# Mutating a nanobody against an acyl carrier protein

A serine at the start of a helix, flanked by an aspartate and a leucine, is the landmark of this site. The target is an acyl carrier protein from Actinomycetes, and in this family that serine normally carries the phosphopantetheine arm.

Target sequence: MWDEPFEQLLRKHLSLLEDGDVITAETSLRDFGLDSLGVVELLSSLEQTYGVRFVDDALHLDNFATPGVLWDTLAAMRSPAG

Starting nanobody: QVQLQESGGGLVQAGGSLRLSCAASGSSIIFDVMDWDRQAPGKQRELVATIYSEGLKLYADSVKGRFTISRDNAKNTVYLQMNSLKPEDTAVYYCNAGNREYNSGNPAYWGQGTQVTVSS

Structure prediction before any mutation:
């Protein structure tokens, strides 16, 4: 669903996630340790890694609720510029 | 010995407005992040709005367009302007504050909460 750099960034910022845990599109990021400081750090890391800037509709707390929603938000910003 | 004190809660009719304040005392530190959370009876605590020292603001979808978070760093105070209130906004509202150096997933400081009740 998402690429390996995205997976690695999630694991880095999910402090309560254990090595054997599986991250799914429905995993609650907050339940696995993503607090408000973690949100801004993850947001910054995503901007740096993917060359995007979170603006307007992308700047919603709900976009950081699950990996599925966050990845869809990120993918929308990287395309559909053709 | 940082202490957070919320105020401004109360009873209001649907469609009304309230302004919550949260003052931090016991430190002159400018916090990297200050938040408003809320907890309705029988529900889990929910992050409603957050504001960072650099000025970035984030909102939950349920309150975007109706609530505005702001901060006054000189007073170490965060505000939540709540407009167009709905009965589903009824909850105890908590503020909290943290710094990047404590990136452990735990808020460093929490207030006691202020009750907001929106009647239909």

Residues are numbered sequentially along each chain, not by an antibody scheme. All structures and effects on binding described here are computed, not measured in a laboratory.

In the starting model, binder D35 and Y52 hydrogen-bond to the landmark, target S36, while binder V33 rests on target L37. Binder L47, L56 and L58 cover a hydrophobic patch formed by target L59 and L61. Binder D61 and K64 hydrogen-bond to target H60, and binder D37 forms a salt bridge with target R30.

Each mutant is built from the best design so far, and its mutations carry forward only if it ranks higher.

## D32E

Binder D32, in CDR1, grazes target L37. What does a longer acidic side chain do here?

Prediction: The mutation is tolerated, with no change in rank. E32 makes no steady contact, although binder K64 gains a salt bridge with target D57. A carboxylate of either length probably offers a leucine little.

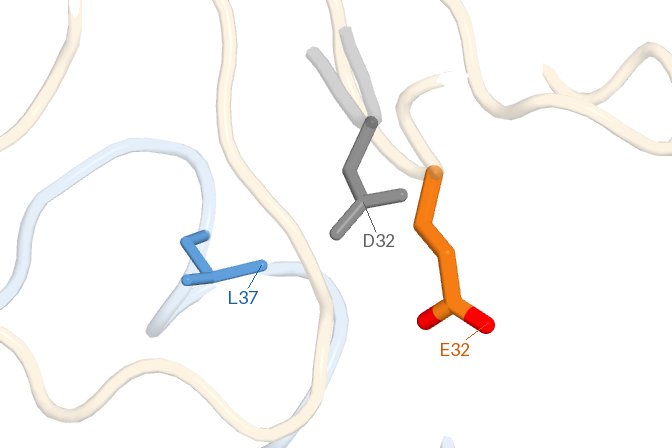
D32E near target L37, with the old side chain gray, the new one orange and target residues blue. Each close-up shows one of several predicted models, with close polar atoms joined by dashes; the text follows the consensus of the predictions, so the two can differ.

## L58M and N103D

Binder L58, in CDR2, lies against target L59 and L61, while N103, in CDR3, brushes target D35, L37 and E41. How do methionine and aspartate compare?

Prediction: Affinity is expected to stay about the same. M58 keeps both leucine contacts and also reaches target V39, H60 and F64, while D103 has no lasting partner. Flexible methionine seems to suit the patch, but its wider reach brings this pair no net gain.

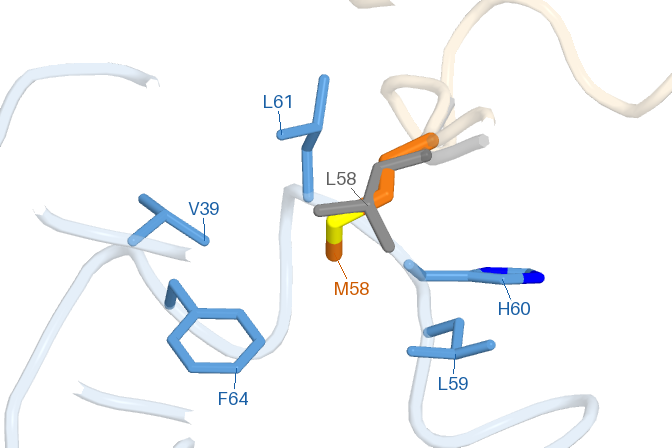
L58M with target V39, L59, H60, L61 and F64.

## D35Q and N103S

Binder D35, in CDR1, hydrogen-bonds to target S36, and binder N103 skims target D35, L37 and E41. What follows when they become glutamine and serine?

Prediction: This mutant ranks lower. It has no reliable placement on the target, so its contacts cannot be read. A longer, neutral amide may be a poorer partner for the serine than aspartate, though N103S could contribute.

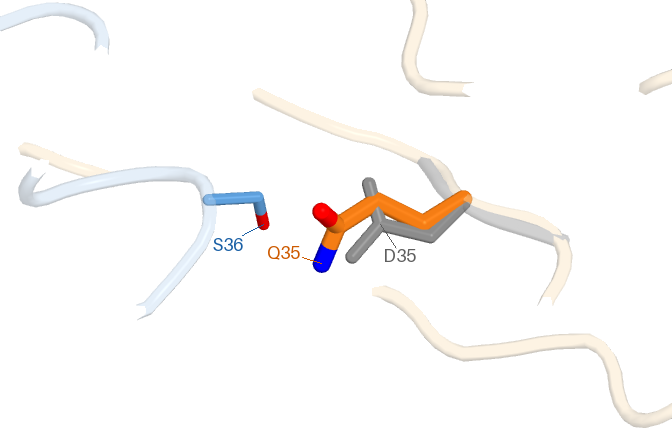
D35Q with target S36.

## Y52I

Binder Y52, in CDR2, hydrogen-bonds to the backbone of target S36 and leans on target S36 and V40. How does isoleucine fare in its place?

Prediction: Y52I is predicted to impair binding, and the model finds no convincing arrangement of the complex. Isoleucine has no polar side-chain group and branches close to the backbone, and either feature may fit poorly beside the serine.

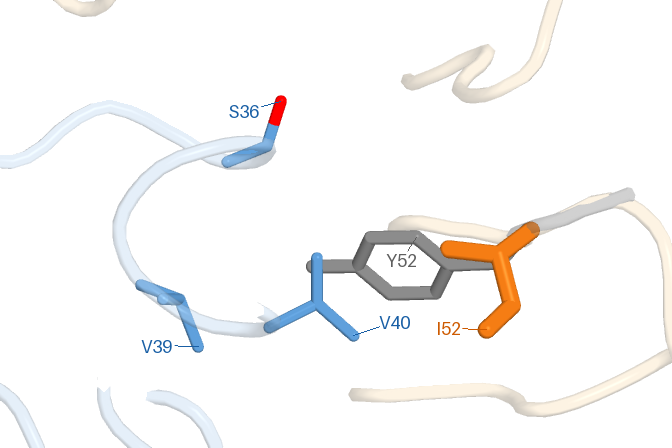
Y52I with target S36, V39 and V40.

## S104G

Binder S104, in CDR3, makes glancing contact with target S15. What happens when its side chain is removed?

Prediction: The rank is essentially unchanged. G104 holds no steady contact, suggesting that the original touch contributes little.

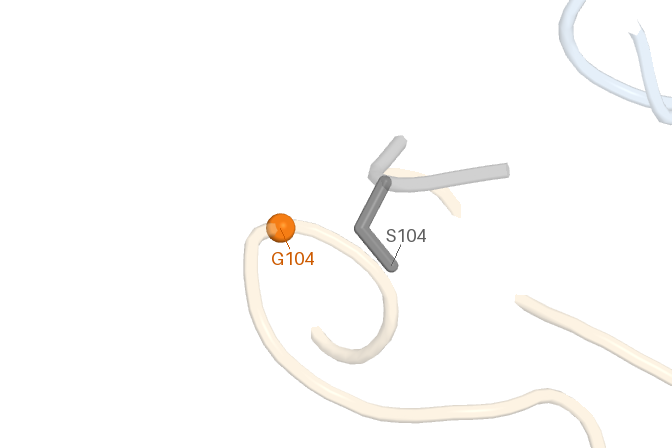
S104G, with no target residue near enough to draw.

## Y52N

Binder Y52 still sits against target S36 and V40, bonded to the serine's backbone. What about a small polar amide here?

Prediction: Y52N is predicted to improve binding, and this mutant becomes the best design so far. N52 only grazes target V40, but binder V33 now settles on that valine and binder R45 gains a backbone hydrogen bond with target R30. Binder D61 loses its packing against target H60.

The tyrosine's hydrogen bond is evidently dispensable in the model. A smaller residue may let its neighbors approach the helix, but since isoleucine ranks lower, polarity or shape probably matters too.

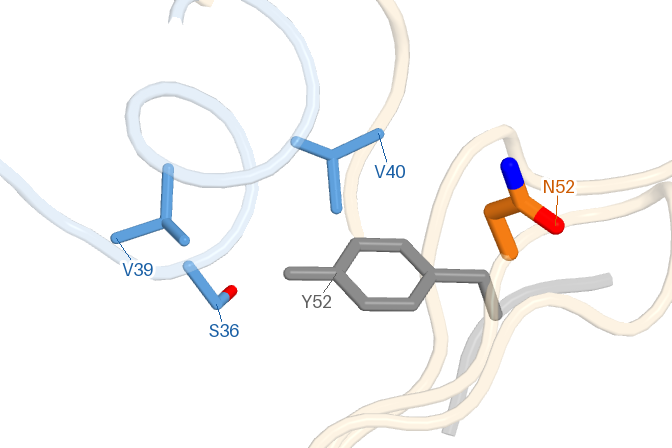
Y52N with target S36, V39 and V40.

## Y59F

Binder Y59, in CDR2, shares a backbone-to-backbone hydrogen bond with target L61. Does its ring hydroxyl matter?

Prediction: Removing the hydroxyl is tolerated, without a gain. F59 keeps the bond, as one would expect of a main-chain interaction. The link from binder R45 to target R30 disappears at no apparent cost.

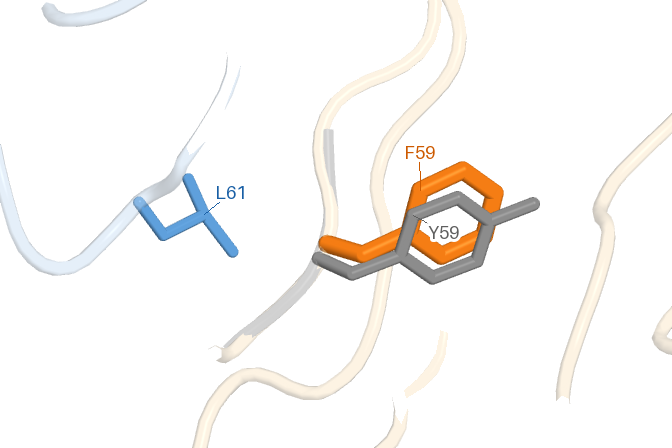
Y59F with target L61.

## R100K

Binder R100, in CDR3, lightly touches target L37 and E41. What comes of exchanging one positive side chain for another?

Prediction: Expected affinity holds level. K100 lies against target E41, and either base plausibly suits this acidic neighbor.

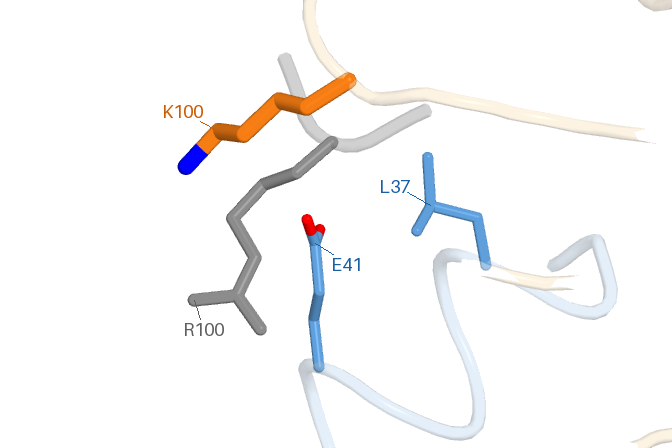
R100K with target L37 and E41.

## L58R and G105R

Binder L58 contacts target L59 and L61, whereas G105, in CDR3, has no regular partner. How does the design respond to arginine at both positions?

Prediction: The pair is expected to reduce affinity sharply, and no dependable complex emerges. Although the target is acidic overall, position 58 faces hydrophobic residues, where burying a charge is probably costly. G105R may also restrict the loop, and the two effects cannot be separated.

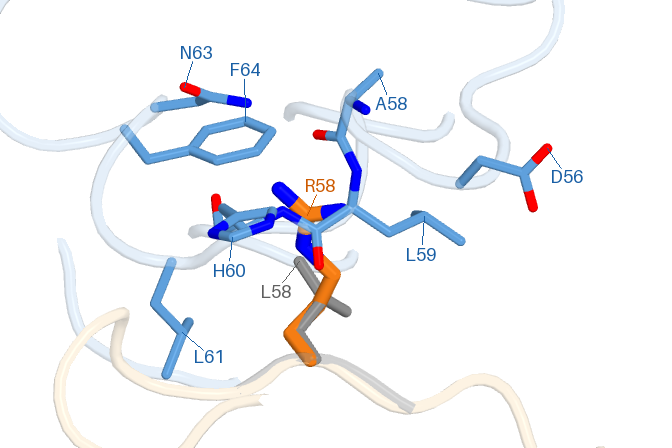
L58R with target D56, A58, L59, H60, L61, N63 and F64.

## N99L and P107E

In the binder's CDR3, N99 brushes target L37 and P107 makes no steady contact. What do a leucine and a glutamate bring?

Prediction: The mutant ranks about the same. L99 still only brushes target L37, and E107 finds no partner. Binder R100 gains contact with target E41, while binder R45 loses its bond to target R30. Position 99 may be poorly placed to make use of a hydrophobic side chain.

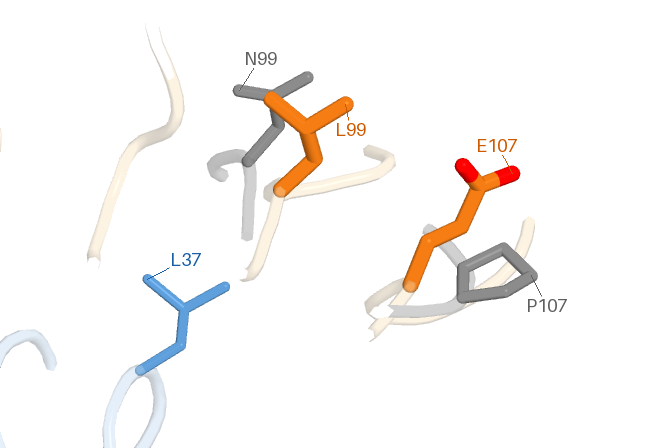
N99L and P107E with target L37.

## E101G and N103D

Neither E101 nor N103, in the binder's CDR3, steadily touches the target in the best design so far. What is the effect of glycine and aspartate there?

Prediction: Together they are predicted to impair binding. Neither new residue engages the target. The bond from binder R45 to target R30 is lost, but tolerated mutants lose it too, so the contacts do not explain this result.

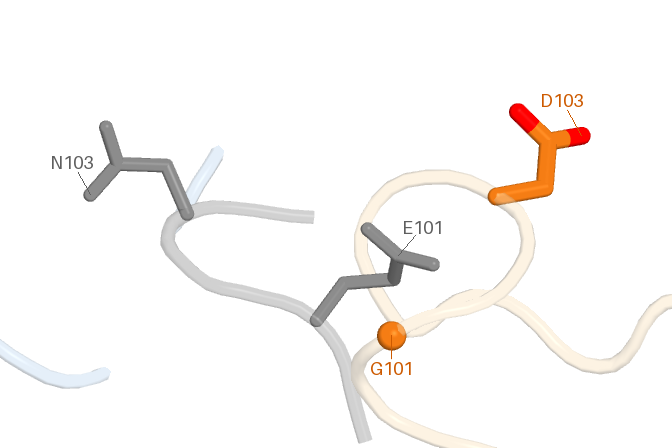
E101G and N103D, with no target residue in drawing range.

## D32Y and D35E

Binder D32 grazes target L37, and binder D35 hydrogen-bonds to target S36. What if the first becomes aromatic and the second a longer acid?

Prediction: The mutant ranks far lower and has no trustworthy binding position. Glutamate keeps the charge, so its extra length may misplace the carboxylate, a reading that also fits D35Q. Neither mutation at 35 is tested alone, however, and the bulky Y32 could be responsible here.

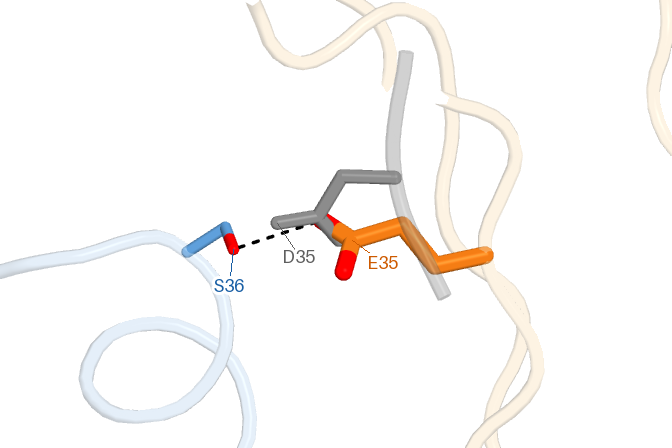
D35E with target S36.

## V33L and L58I

Binder V33 rests on target L37 and V40, and binder L58 on target L59 and L61. How do two exchanges among aliphatic residues play out?

Prediction: They are predicted to be severely damaging, leaving the geometry of the complex uncertain. Leucine may crowd position 33, or isoleucine's early branch may not fit where leucine and methionine do. Either would mean that shape matters as well as hydrophobicity.

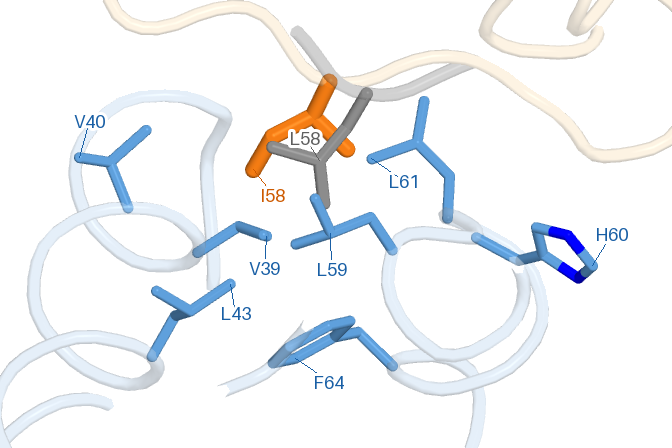
L58I with target V39, V40, L43, L59, H60, L61 and F64.

## K57A and N99L

Binder K57, in CDR2, skims target L59, and binder N99 skims target L37. What happens when both become nonpolar?

Prediction: The pair is expected to reduce affinity. Both light contacts persist, and binder D61 regains its packing against target H60, but binder V33 parts from target V40 and binder R45 from target R30. Because N99L is tolerated alongside P107E, K57A is the likelier cause, perhaps through a shift in how the binder sits.

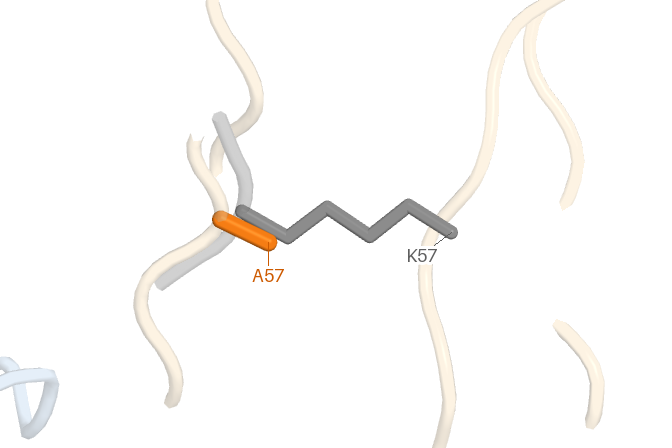
K57A, with no target residue close enough to show.

## G98L

Binder G98, in CDR3, has no side chain and no steady contact. What does a leucine do here?

Prediction: G98L is expected to enhance affinity, and it joins Y52N in the best design so far. L98 nestles against target L37, and binder V33 adds contact with target S36, although binder R45 loses its bond to target R30. The likely benefit is burial of the target's leucine, which position 98 seems better placed to reach than position 99.

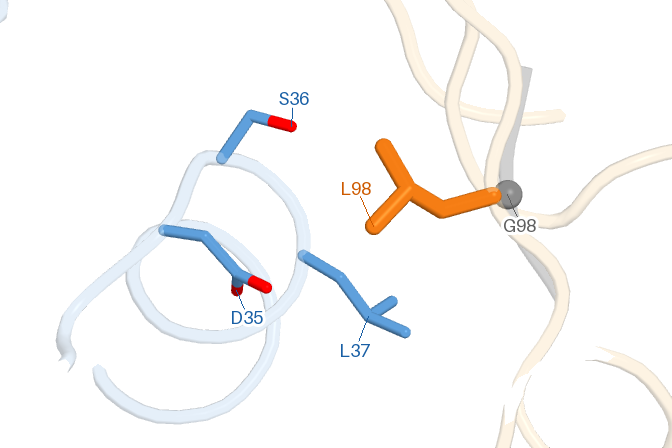
G98L with target D35, S36 and L37.

## N106T

Binder N106, in CDR3, has no consistent contact with the target. Does threonine make a difference?

Prediction: The rank barely moves, so the mutation is not kept. T106 also lacks a steady partner, which may be why it matters so little.

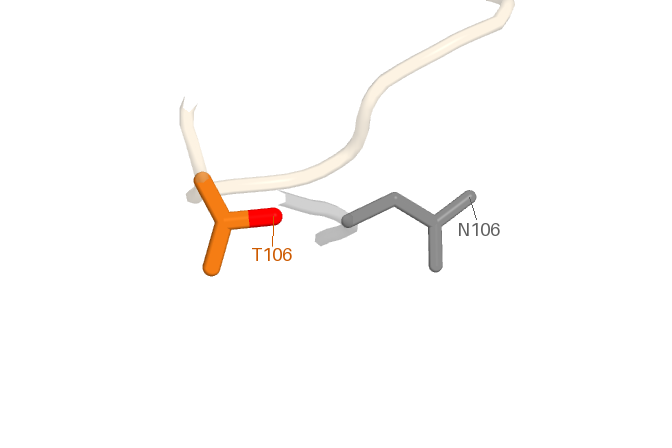
N106T, with no target residue near enough to draw.

## N106T and P107A

Neither binder N106 nor its neighbor P107 steadily touches the target. What happens when threonine and alanine replace them together?

Prediction: The pair is predicted to be advantageous, and both mutations are kept. T106 now lightly touches target D35 and L37, while A107 has no steady contact. Since N106T alone is neutral, P107A appears to matter, either by itself or in combination. Removing proline's backbone constraint may let the loop lean toward the target.

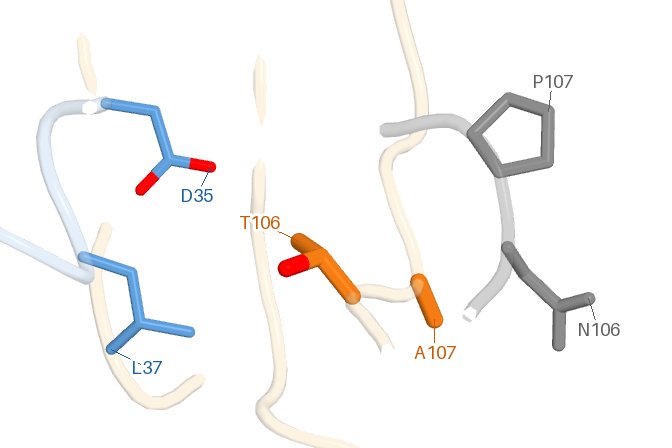
N106T and P107A with target D35 and L37.

## The design with Y52N, G98L, N106T and P107A

These four mutations give the best design overall. It ranks far higher than the starting nanobody, and its interface is predicted with moderate confidence.

Final sequence: QVQLQESGGGLVQAGGSLRLSCAASGSSIIFDVMDWDRQAPGKQRELVATINSEGLKLYADSVKGRFTISRDNAKNTVYLQMNSLKPEDTAVYYCNALNREYNSGTAAYWGQGTQVTVSS

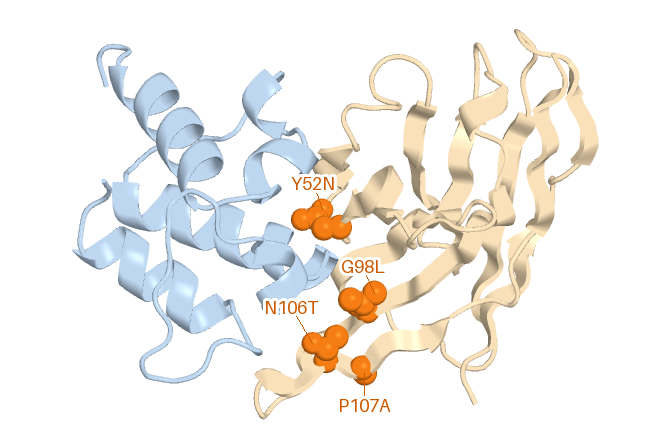
The whole final complex, with the target pale blue, the binder pale orange and the side chains that differ from the start as orange spheres.

## What this target wants from a binder

Around target S36, the predictions favor short polar side chains: binder D35 to hydrogen-bond with the serine, and N52 against nearby target V40. They favor hydrophobic cover for target L37, supplied by binder V33 and L98. Binder D32 and R100 also contact that leucine, and R100 forms a salt bridge with target E41. Further along CDR3, threonine at 106 with alanine at 107 is preferred.

On the patch formed by target L43, L59, L61 and F64, the favored design places binder L47, L56 and L58, with methionine tolerated at 58. Hydrogen bonds border the patch: the backbone of binder Y59 pairs with target L61, and binder D61 and K64 engage target H60.

The predictions argue against isoleucine at binder position 52. With less certainty, because these mutations come in pairs, they also discourage longer side chains at 33 and 35, arginine or isoleucine at 58, and D32Y, K57A, E101G and G105R. Overall, they favor closely fitted hydrophobic side chains over the target's leucines and compact polar ones beside its serine.